# Shaping a minibinder for an acylphosphatase

How does a small helical protein grip a surface where aromatic rings sit beside a glycine-rich loop and a scattering of arginines? Rings offer broad nonpolar faces, glycines offer little but backbone, and arginines bring positive charge. This site on an acylphosphatase from Coriobacteriales presents them all together.

Target sequence: MAAGAMDVDEVIARWDIDEPVRLALTFCGTVQGVGFRWTTQALARAAGVGGWVRNEDDGTVSSELQGTGHAVCRVLAGLRDQFADARSSYEFLRRMGLGFSVASCERMPLSGASSHPDLEVRA

Starting binder: PMKELKKIRKDAKKYLKNFTAENSQETTHTVIKIQEAKEKYGKDSPEAAALIEELEKLIEELKKFL

Backbone model:
């Protein structure tokens, strides 16, 4: 149970570091049916971040993001800007009280040496 | 509002027939437009309400891709 959801900016402040990281994250809020997974993939491609993102049956989105801390945090900042920022193109979601937070974030051991794979969108 | 609603329906049907990763952003924008139209025009007229009901069926299918 994710009782202590974090603002995405807290996660960025913790992990915006100059070394490789693999982060396992769970996003909660209005994250399904709004293009969250596909936006994550586009941001990850632009930042050179690998991993995967998946809709979960409980309404959350889970993901593993691997890259430099700076690159991973660029993905997180892009998600904040699109889905949580008051001035985003998704302003309708915010007016309805719809946004997202990070239910959990955990550093995992790095997953091999690949620097190239596109982030995989899982069903 | 009927002109706008019919355009949204056309877009929704287009993306439902041909969803791809490349058009996922346009598909998402269409879903958002349906949600906005429901709030904006839901009590406007019987004609608008009927079309919005049709759009709600399309949105449920589109969301499966998103």
């Amino acid at each position: 149970m994710a009782a202590g959801a974090m603002d995405v900016d807290e996660v960025i402040a913790r992990w915006d570091i100059d070394e490789p990281v693999r982060l396992a994250l769970t996003f909660c809020g209005t994250v399904q049916g709004v293009g969250f997974r596909w936006t994550t993939q586009a941001l990850a491609r632009a930042a050179g971040v690998g991993g995967w993102v998946r809709n979960e049956d409980d309404g959350t989105v889970s993901s593993e993001l691997q890259g430099t801390g700076h690159a991973v945090c660029r993905v997180l900042a892009g998600l904040r800007d699109q889905f949580a920022d008051a001035r985003s193109s998704y302003e309708f979601l915010r007016r309805m009280g719809l946004g997202f937070s990070v239910a959990s974030c955990e550093r995992m051991p790095l997953s091999g040496a690949s620097s190239h794979p596109d982030l995989e969108v899982r069903a | 509002p009927m002109k706008e609603l019919k355009k949204i329906r056309k877009d929704a049907k287009k993306y439902l027939k041909n969803f791809t990763a490349e058009n996922s952003q346009e598909t998402t924008h269409t879903v958002i437009k349906i949600q906005e139209a429901k709030e904006k025009y839901g009590k406007d007229s019987p004609e608008a309400a009927a079309l919005i009901e049709e759009l709600e069926k399309l949105i449920e299918e589109l969301k499966k891709f998103l």

Every structure and outcome here is computed by structure prediction, and none is measured. Each variant is built on, and compared with, the incumbent, meaning the best design so far. Substitutions are always in the binder, and target residues are marked as such.

## F65A + L66R

Phe65 makes backbone hydrogen bonds with target Arg37 and Trp38, while the terminal Leu66 lies against target Gly33 and Gly35. What happens with alanine and arginine here?

Result: The variant comes out far behind in the prediction, with no reliable placement on the target. Either losing the ring or bringing charge to the glycine loop could be responsible.

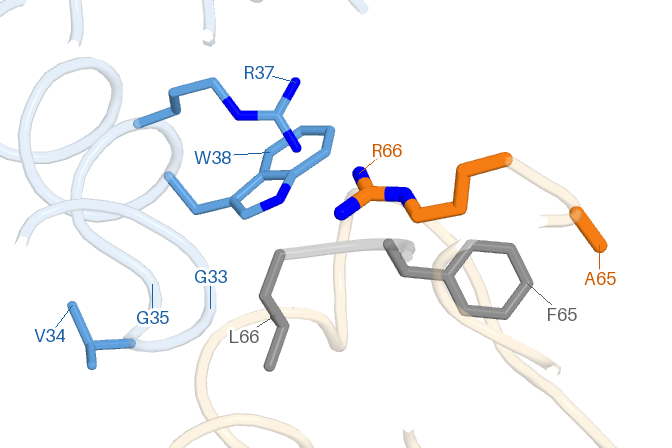
F65A + L66R laid onto the incumbent's pose, with old side chains gray, new ones orange, and target Gly33, Gly35, Arg37 and Trp38 blue. In every panel, a dashed line is a polar contact in that particular model; the discussion ignores those that don't recur across predictions.

## S24L + H29I

In helix 2, Ser24 touches target Trp38 and His29 touches target Tyr90. How do these rings take to greasier neighbours?

Result: The prediction puts this pair far behind and leaves its docking uncertain. Nonpolar character alone is apparently not enough.

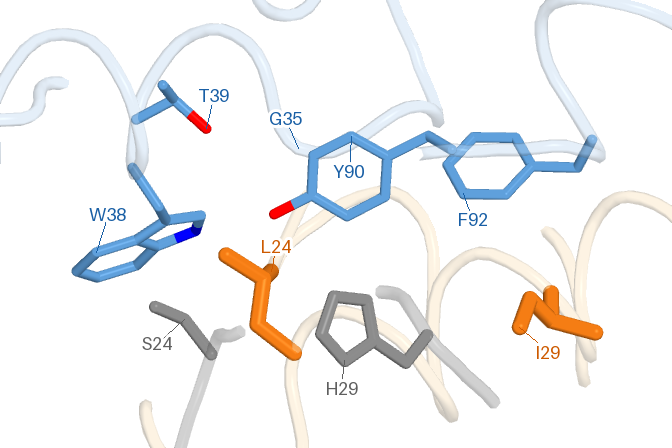
S24L + H29I near target Trp38, Tyr90 and Phe92.

## F19Y + L66E

Phe19, in a loop, rests on target Trp38, and Leu66 covers the target's glycines. What if the first gains a hydroxyl and the second becomes an acid?

Result: This variant comes out far behind, without a dependable pose. A carboxylate may be costly to bury against the glycines, though the tyrosine could also contribute.

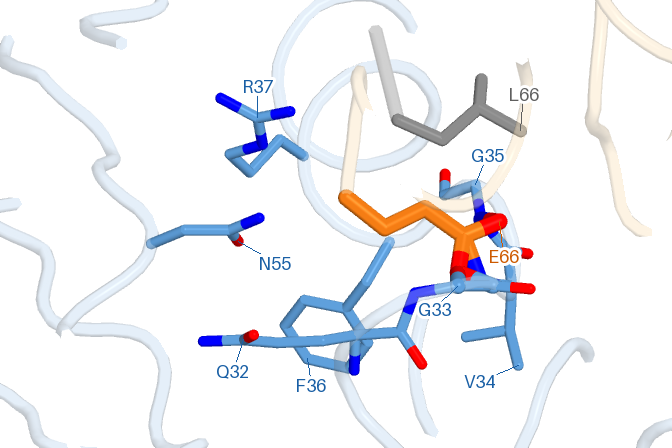
L66E beside target Gly33, Val34, Gly35 and Arg37.

## K63F + K64L

In helix 3, Lys63 meets target Gly33, and Lys64 grazes target Arg37. What follows from making both hydrophobic?

Result: The design comes out behind in the prediction. Its position is too uncertain for contacts to explain why.

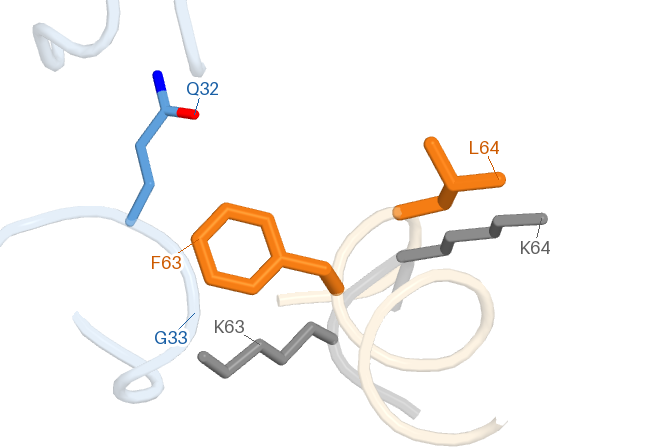
K63F + K64L with target Gln32 and Gly33.

## I32F + Q35L

Along helix 2, Ile32 contacts target Tyr90 and Gln35 contacts target Phe92. How do phenylalanine and leucine compare?

Result: They come out ahead in the prediction, and both are carried forward. Phe32 reaches target Val34, Tyr90, Phe92 and Leu93, and Leu35 stays on target Phe92, although Thr28 loses target Val34. Fuller coverage of this hydrophobic patch probably explains the gain.

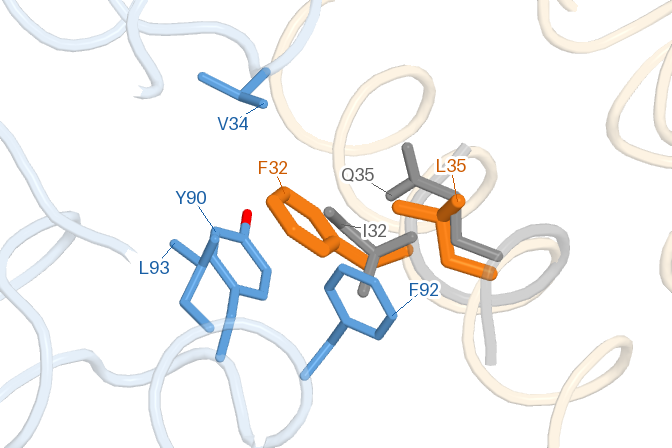
I32F + Q35L among target Val34, Tyr90, Phe92 and Leu93.

## L35I + L66T

Leu35 leans on target Phe92, and Leu66 on the target's glycines. Does it matter if both side chains branch closer to the backbone?

Result: The variant lands far behind, with no trustworthy pose. Isoleucine may suit the helix less well, and threonine offers less nonpolar surface.

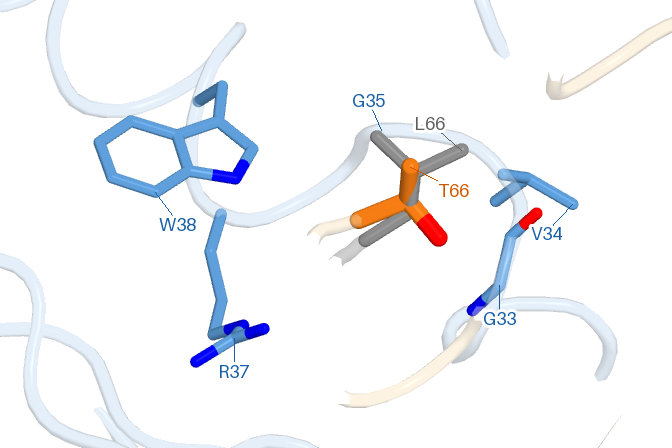
L66T near target Gly33, Val34 and Gly35.

## L35Q + K63S

Leu35 sits on target Phe92 and Lys63 on target Gly33. What if glutamine returns and the lysine shrinks to serine?

Result: In the prediction, this comes out behind. Gln35 still meets target Phe92 and Thr28 regains target Val34, but Ser63 hardly reaches target Gly33. Reduced nonpolar burial at either substituted position is a plausible cause.

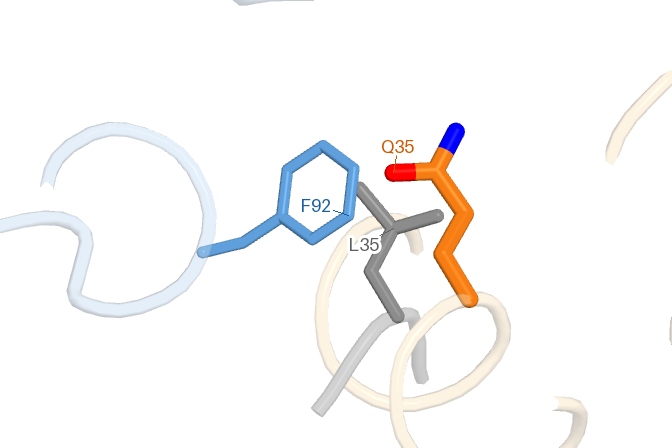
L35Q beside target Phe92.

## V31E + F32L

Val31 only brushes target Gly33, whereas Phe32 spans the target's hydrophobic patch. What do glutamate and leucine do in their places?

Result: The pair comes out far behind, and no clear binding arrangement emerges. Leucine may underfill the patch, or glutamate may be poorly solvated near the loop.

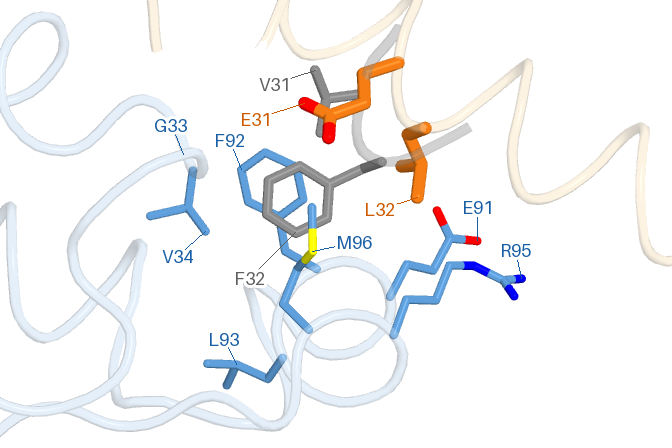
V31E + F32L with target Gly33, Val34, Phe92 and Leu93.

## A21P + F65R

Ala21, in a loop, touches target Trp38, and Phe65 has backbone hydrogen bonds with target Arg37 and Trp38. How do proline and arginine fare?

Result: This variant comes out ahead in the prediction and becomes the incumbent. Pro21 rests on target Trp38, and Arg65 keeps the backbone bond to that residue alone. Elsewhere, Thr28 gains packing and a backbone hydrogen bond with target Val34, and Glu36 forms a salt bridge with target Arg95. Proline may stiffen the loop, but neither substitution is tested alone.

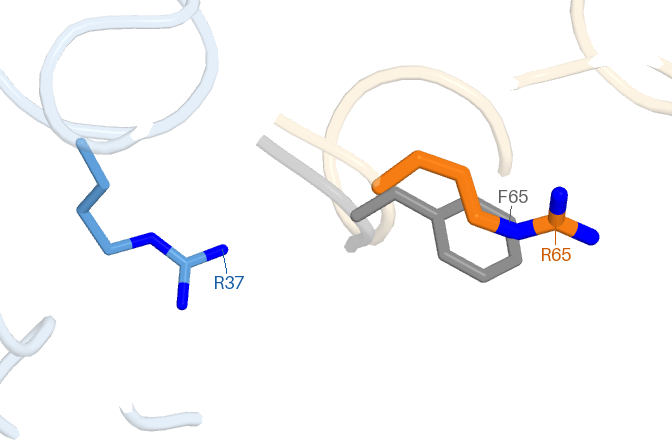
F65R next to target Arg37.

## H29Q + L51M

His29 contacts target Tyr90, while Leu51, in helix 3, has no lasting contact with the target. What do glutamine and methionine change?

Result: The prediction has them about level with the incumbent, which stays. Gln29 still meets target Tyr90, and Met51 finds no regular partner.

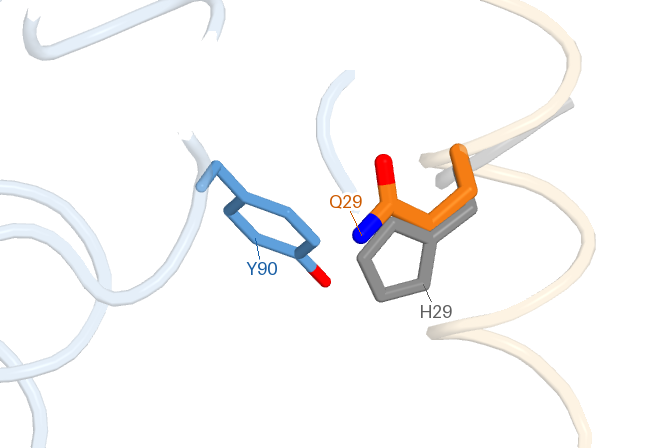
H29Q beside target Tyr90.

## E22L + E36D

Glu22, in a loop, skims target Arg45. Glu36 lies against target Phe92 and pairs with target Arg95. What if one acid is removed and the other shortened?

Result: The design falls far behind, its placement unresolved. Aspartate may be too short for the salt bridge, though losing the charge of Glu22 could matter too.

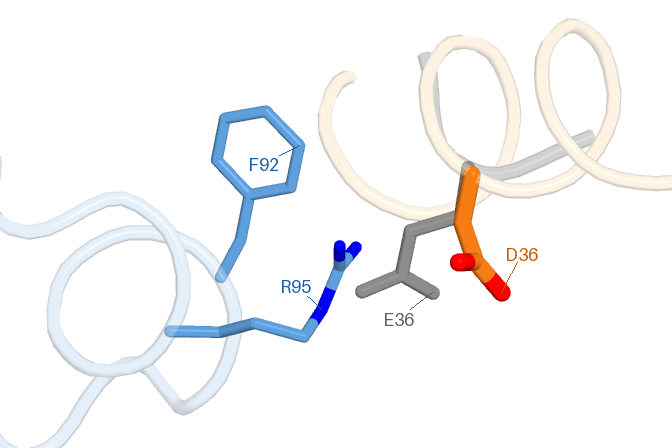
E36D laid onto the incumbent's pose, with target Phe92 and Arg95.

## F19A + E36D

Phe19 contacts target Trp38, and Glu36 contacts target Phe92 and Arg95. How does the shorter acid behave alongside an alanine at 19?

Result: This too comes out far behind, with no credible pose. The shared aspartate is a suspect, but removing a ring from beside target Trp38 might be damaging by itself.

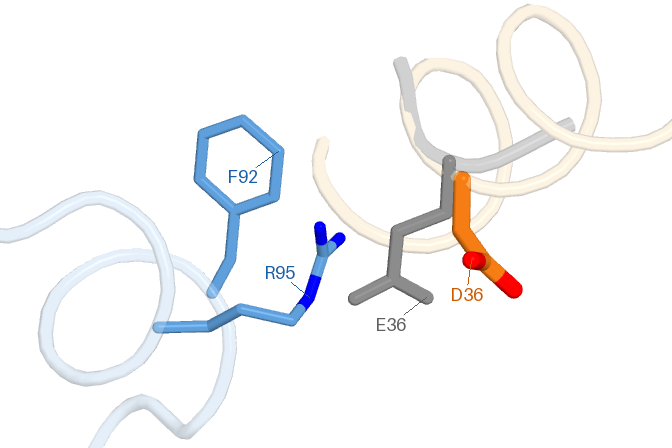
E36D overlaid on the incumbent's pose near target Phe92 and Arg95.

## F32Y + L35A

Phe32 covers the target's hydrophobic patch, sharing target Phe92 with Leu35. What comes of adding a hydroxyl and trimming the leucine?

Result: The prediction places the variant far behind. Tyr32 hydrogen-bonds to the backbone of target Val34 but leaves target Phe92, which Ala35 still touches. Thr28 loses its hold on target Val34 and Tyr90, suggesting that the hydroxyl displaces an existing partner.

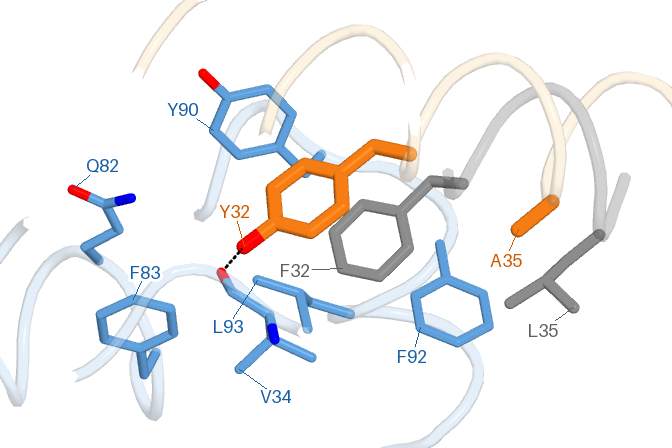
F32Y + L35A among target Val34, Tyr90, Phe92 and Leu93.

## Q25H + L66N

Gln25, in helix 2, lightly touches target Gln82 and Tyr90, and Leu66 now lies along target Gly33, Val34 and Gly35. Where do histidine and asparagine leave the design?

Result: It comes out far behind and cannot be docked with confidence. A polar amide is plausibly a poor replacement for leucine, though the histidine's role is unknown.

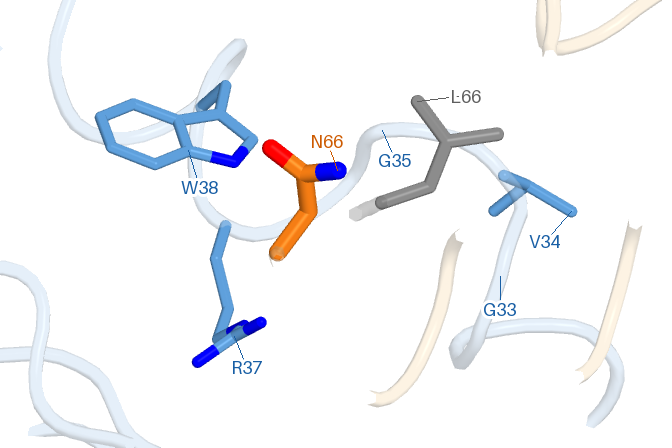
L66N with target Gly33, Val34 and Gly35.

## H29K + K63R

His29 rests on target Tyr90 and Lys63 on target Gly33. What difference do lysine and arginine make?

Result: The two designs come out roughly even, so the incumbent remains. Arg63 keeps target Gly33 and adds a hydrogen bond to the backbone of target Gln32, while Lys29 scarcely meets target Tyr90. Gain and loss may cancel.

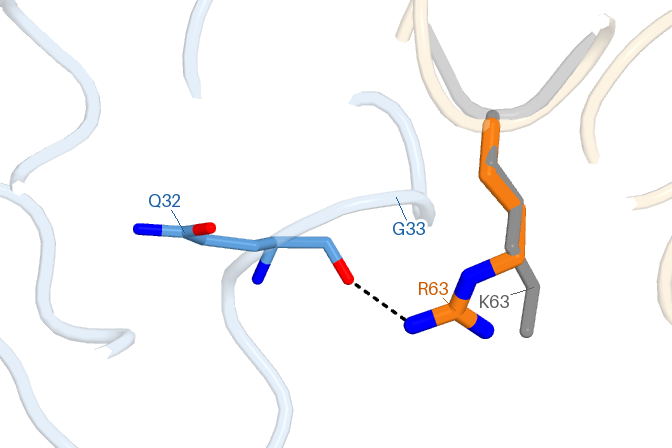
K63R near target Gln32 and Gly33.

## R65V + L66V

Arg65 has a backbone hydrogen bond with target Trp38, and Leu66 covers the target's glycine loop. What if the chain ends in two valines?

Result: In the prediction, it comes out far behind. Val65 keeps the bond, but Val66 misses target Gly35. Thr28 trades its contacts with target Val34 for that glycine, and the Glu36 salt bridge disappears. Shorter side chains may let the whole interface shift.

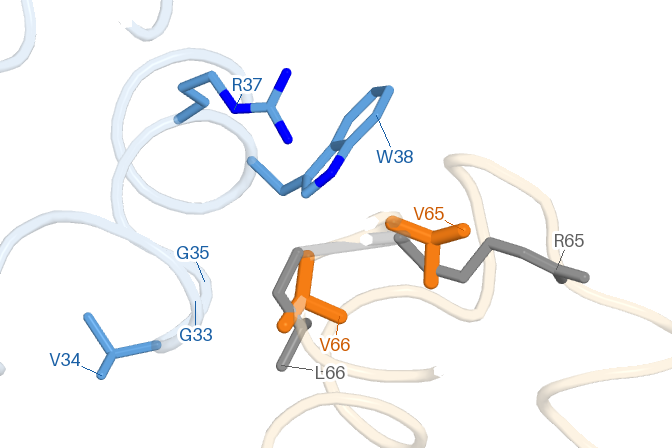
R65V + L66V beside target Gly33, Val34, Gly35 and Trp38.

## S24V + Q25F

Ser24 contacts target Trp38, and Gln25 sits at the fringe of target Gln82 and Tyr90. How does added nonpolar bulk play here?

Result: The variant comes out behind, although Val24 keeps target Trp38 and Phe25 settles against target Tyr90. The contacts do not account for this.

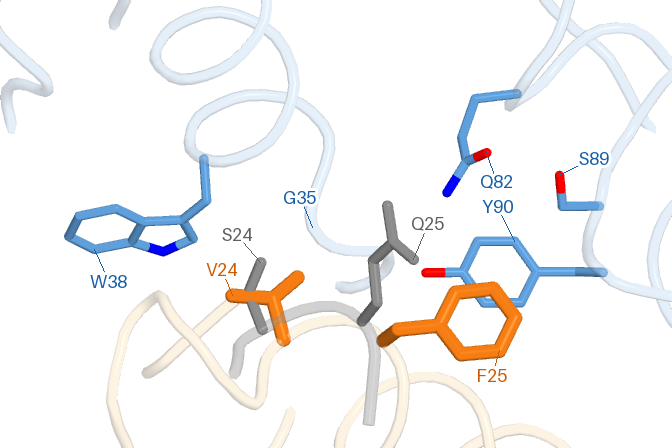
S24V + Q25F with target Trp38, Gln82 and Tyr90.

## L35I + L66F

Leu35 touches target Phe92, and Leu66 the target's glycine loop. What about an isomer at 35 and a ring at 66?

Result: Far behind is where the prediction puts them, with no assured pose. The ring may be too bulky, or isoleucine may again be at fault.

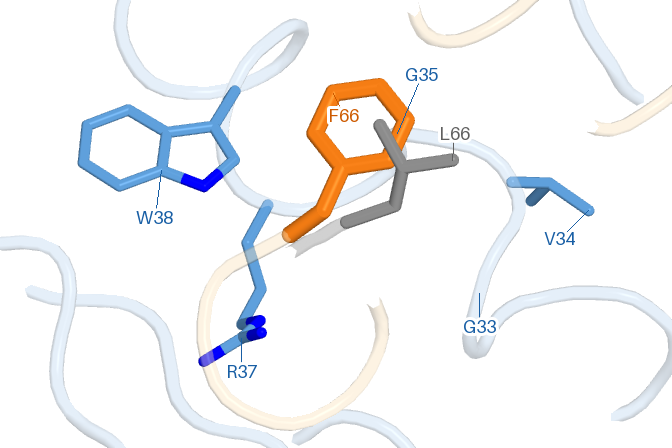
L66F near target Gly33, Gly35 and Trp38.

## H29Q + I59A

His29 lies against target Tyr90, while Ile59, in helix 3, makes no persistent target contact. What happens when glutamine is paired with alanine?

Result: The variant comes out ahead in the prediction, and both substitutions are kept. Gln29 stays on target Tyr90 and Ala59 remains off the interface, so contacts offer no explanation. Since H29Q + L51M comes out level, I59A may help by adjusting the binder's own packing, but it is never tested alone.

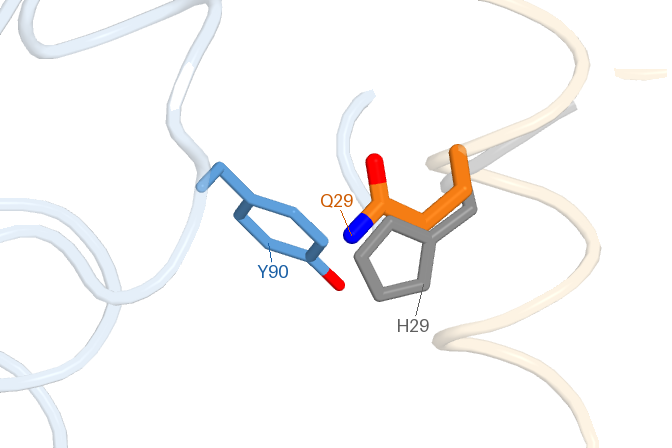
H29Q next to target Tyr90.

## What this target wants from a binder

The best design carries A21P + H29Q + I32F + Q35L + I59A + F65R. It comes out far ahead of the start in the prediction, with a confidently modelled interface.

Final sequence: PMKELKKIRKDAKKYLKNFTPENSQETTQTVFKILEAKEKYGKDSPEAAALIEELEKLAEELKKRL

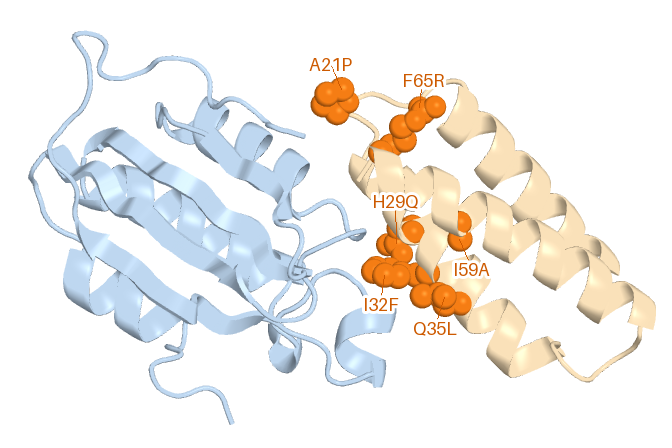
The whole final complex, with the target pale blue, the binder pale orange and side chains that differ from the start as orange spheres.

Because substitutions come in pairs, preferences at single positions are inferences. The predictions favor a hydrophobic centre, with Phe32 across target Val34, Tyr90, Phe92 and Leu93, and Leu35 on target Phe92. On either side, Thr28 hydrogen-bonds to the backbone of target Val34, and Glu36 has the length to reach target Arg95.

Around target Trp38, they favor Phe19, Pro21 and a small Ser24. Against the target's glycine loop, they favor leucine at 66 and a long lysine or arginine at 63. Position 65 bonds through backbone and accommodates arginine, while position 29 accommodates glutamine beside target Tyr90.

The predictions disfavor every variant that replaces Leu66, Leu35, Phe19 or Phe32, shortens Glu36 or enlarges Ser24. They reward nonpolar side chains whose shape suits the site, and an extra hydrogen bond or greasy contact does not by itself put a design ahead.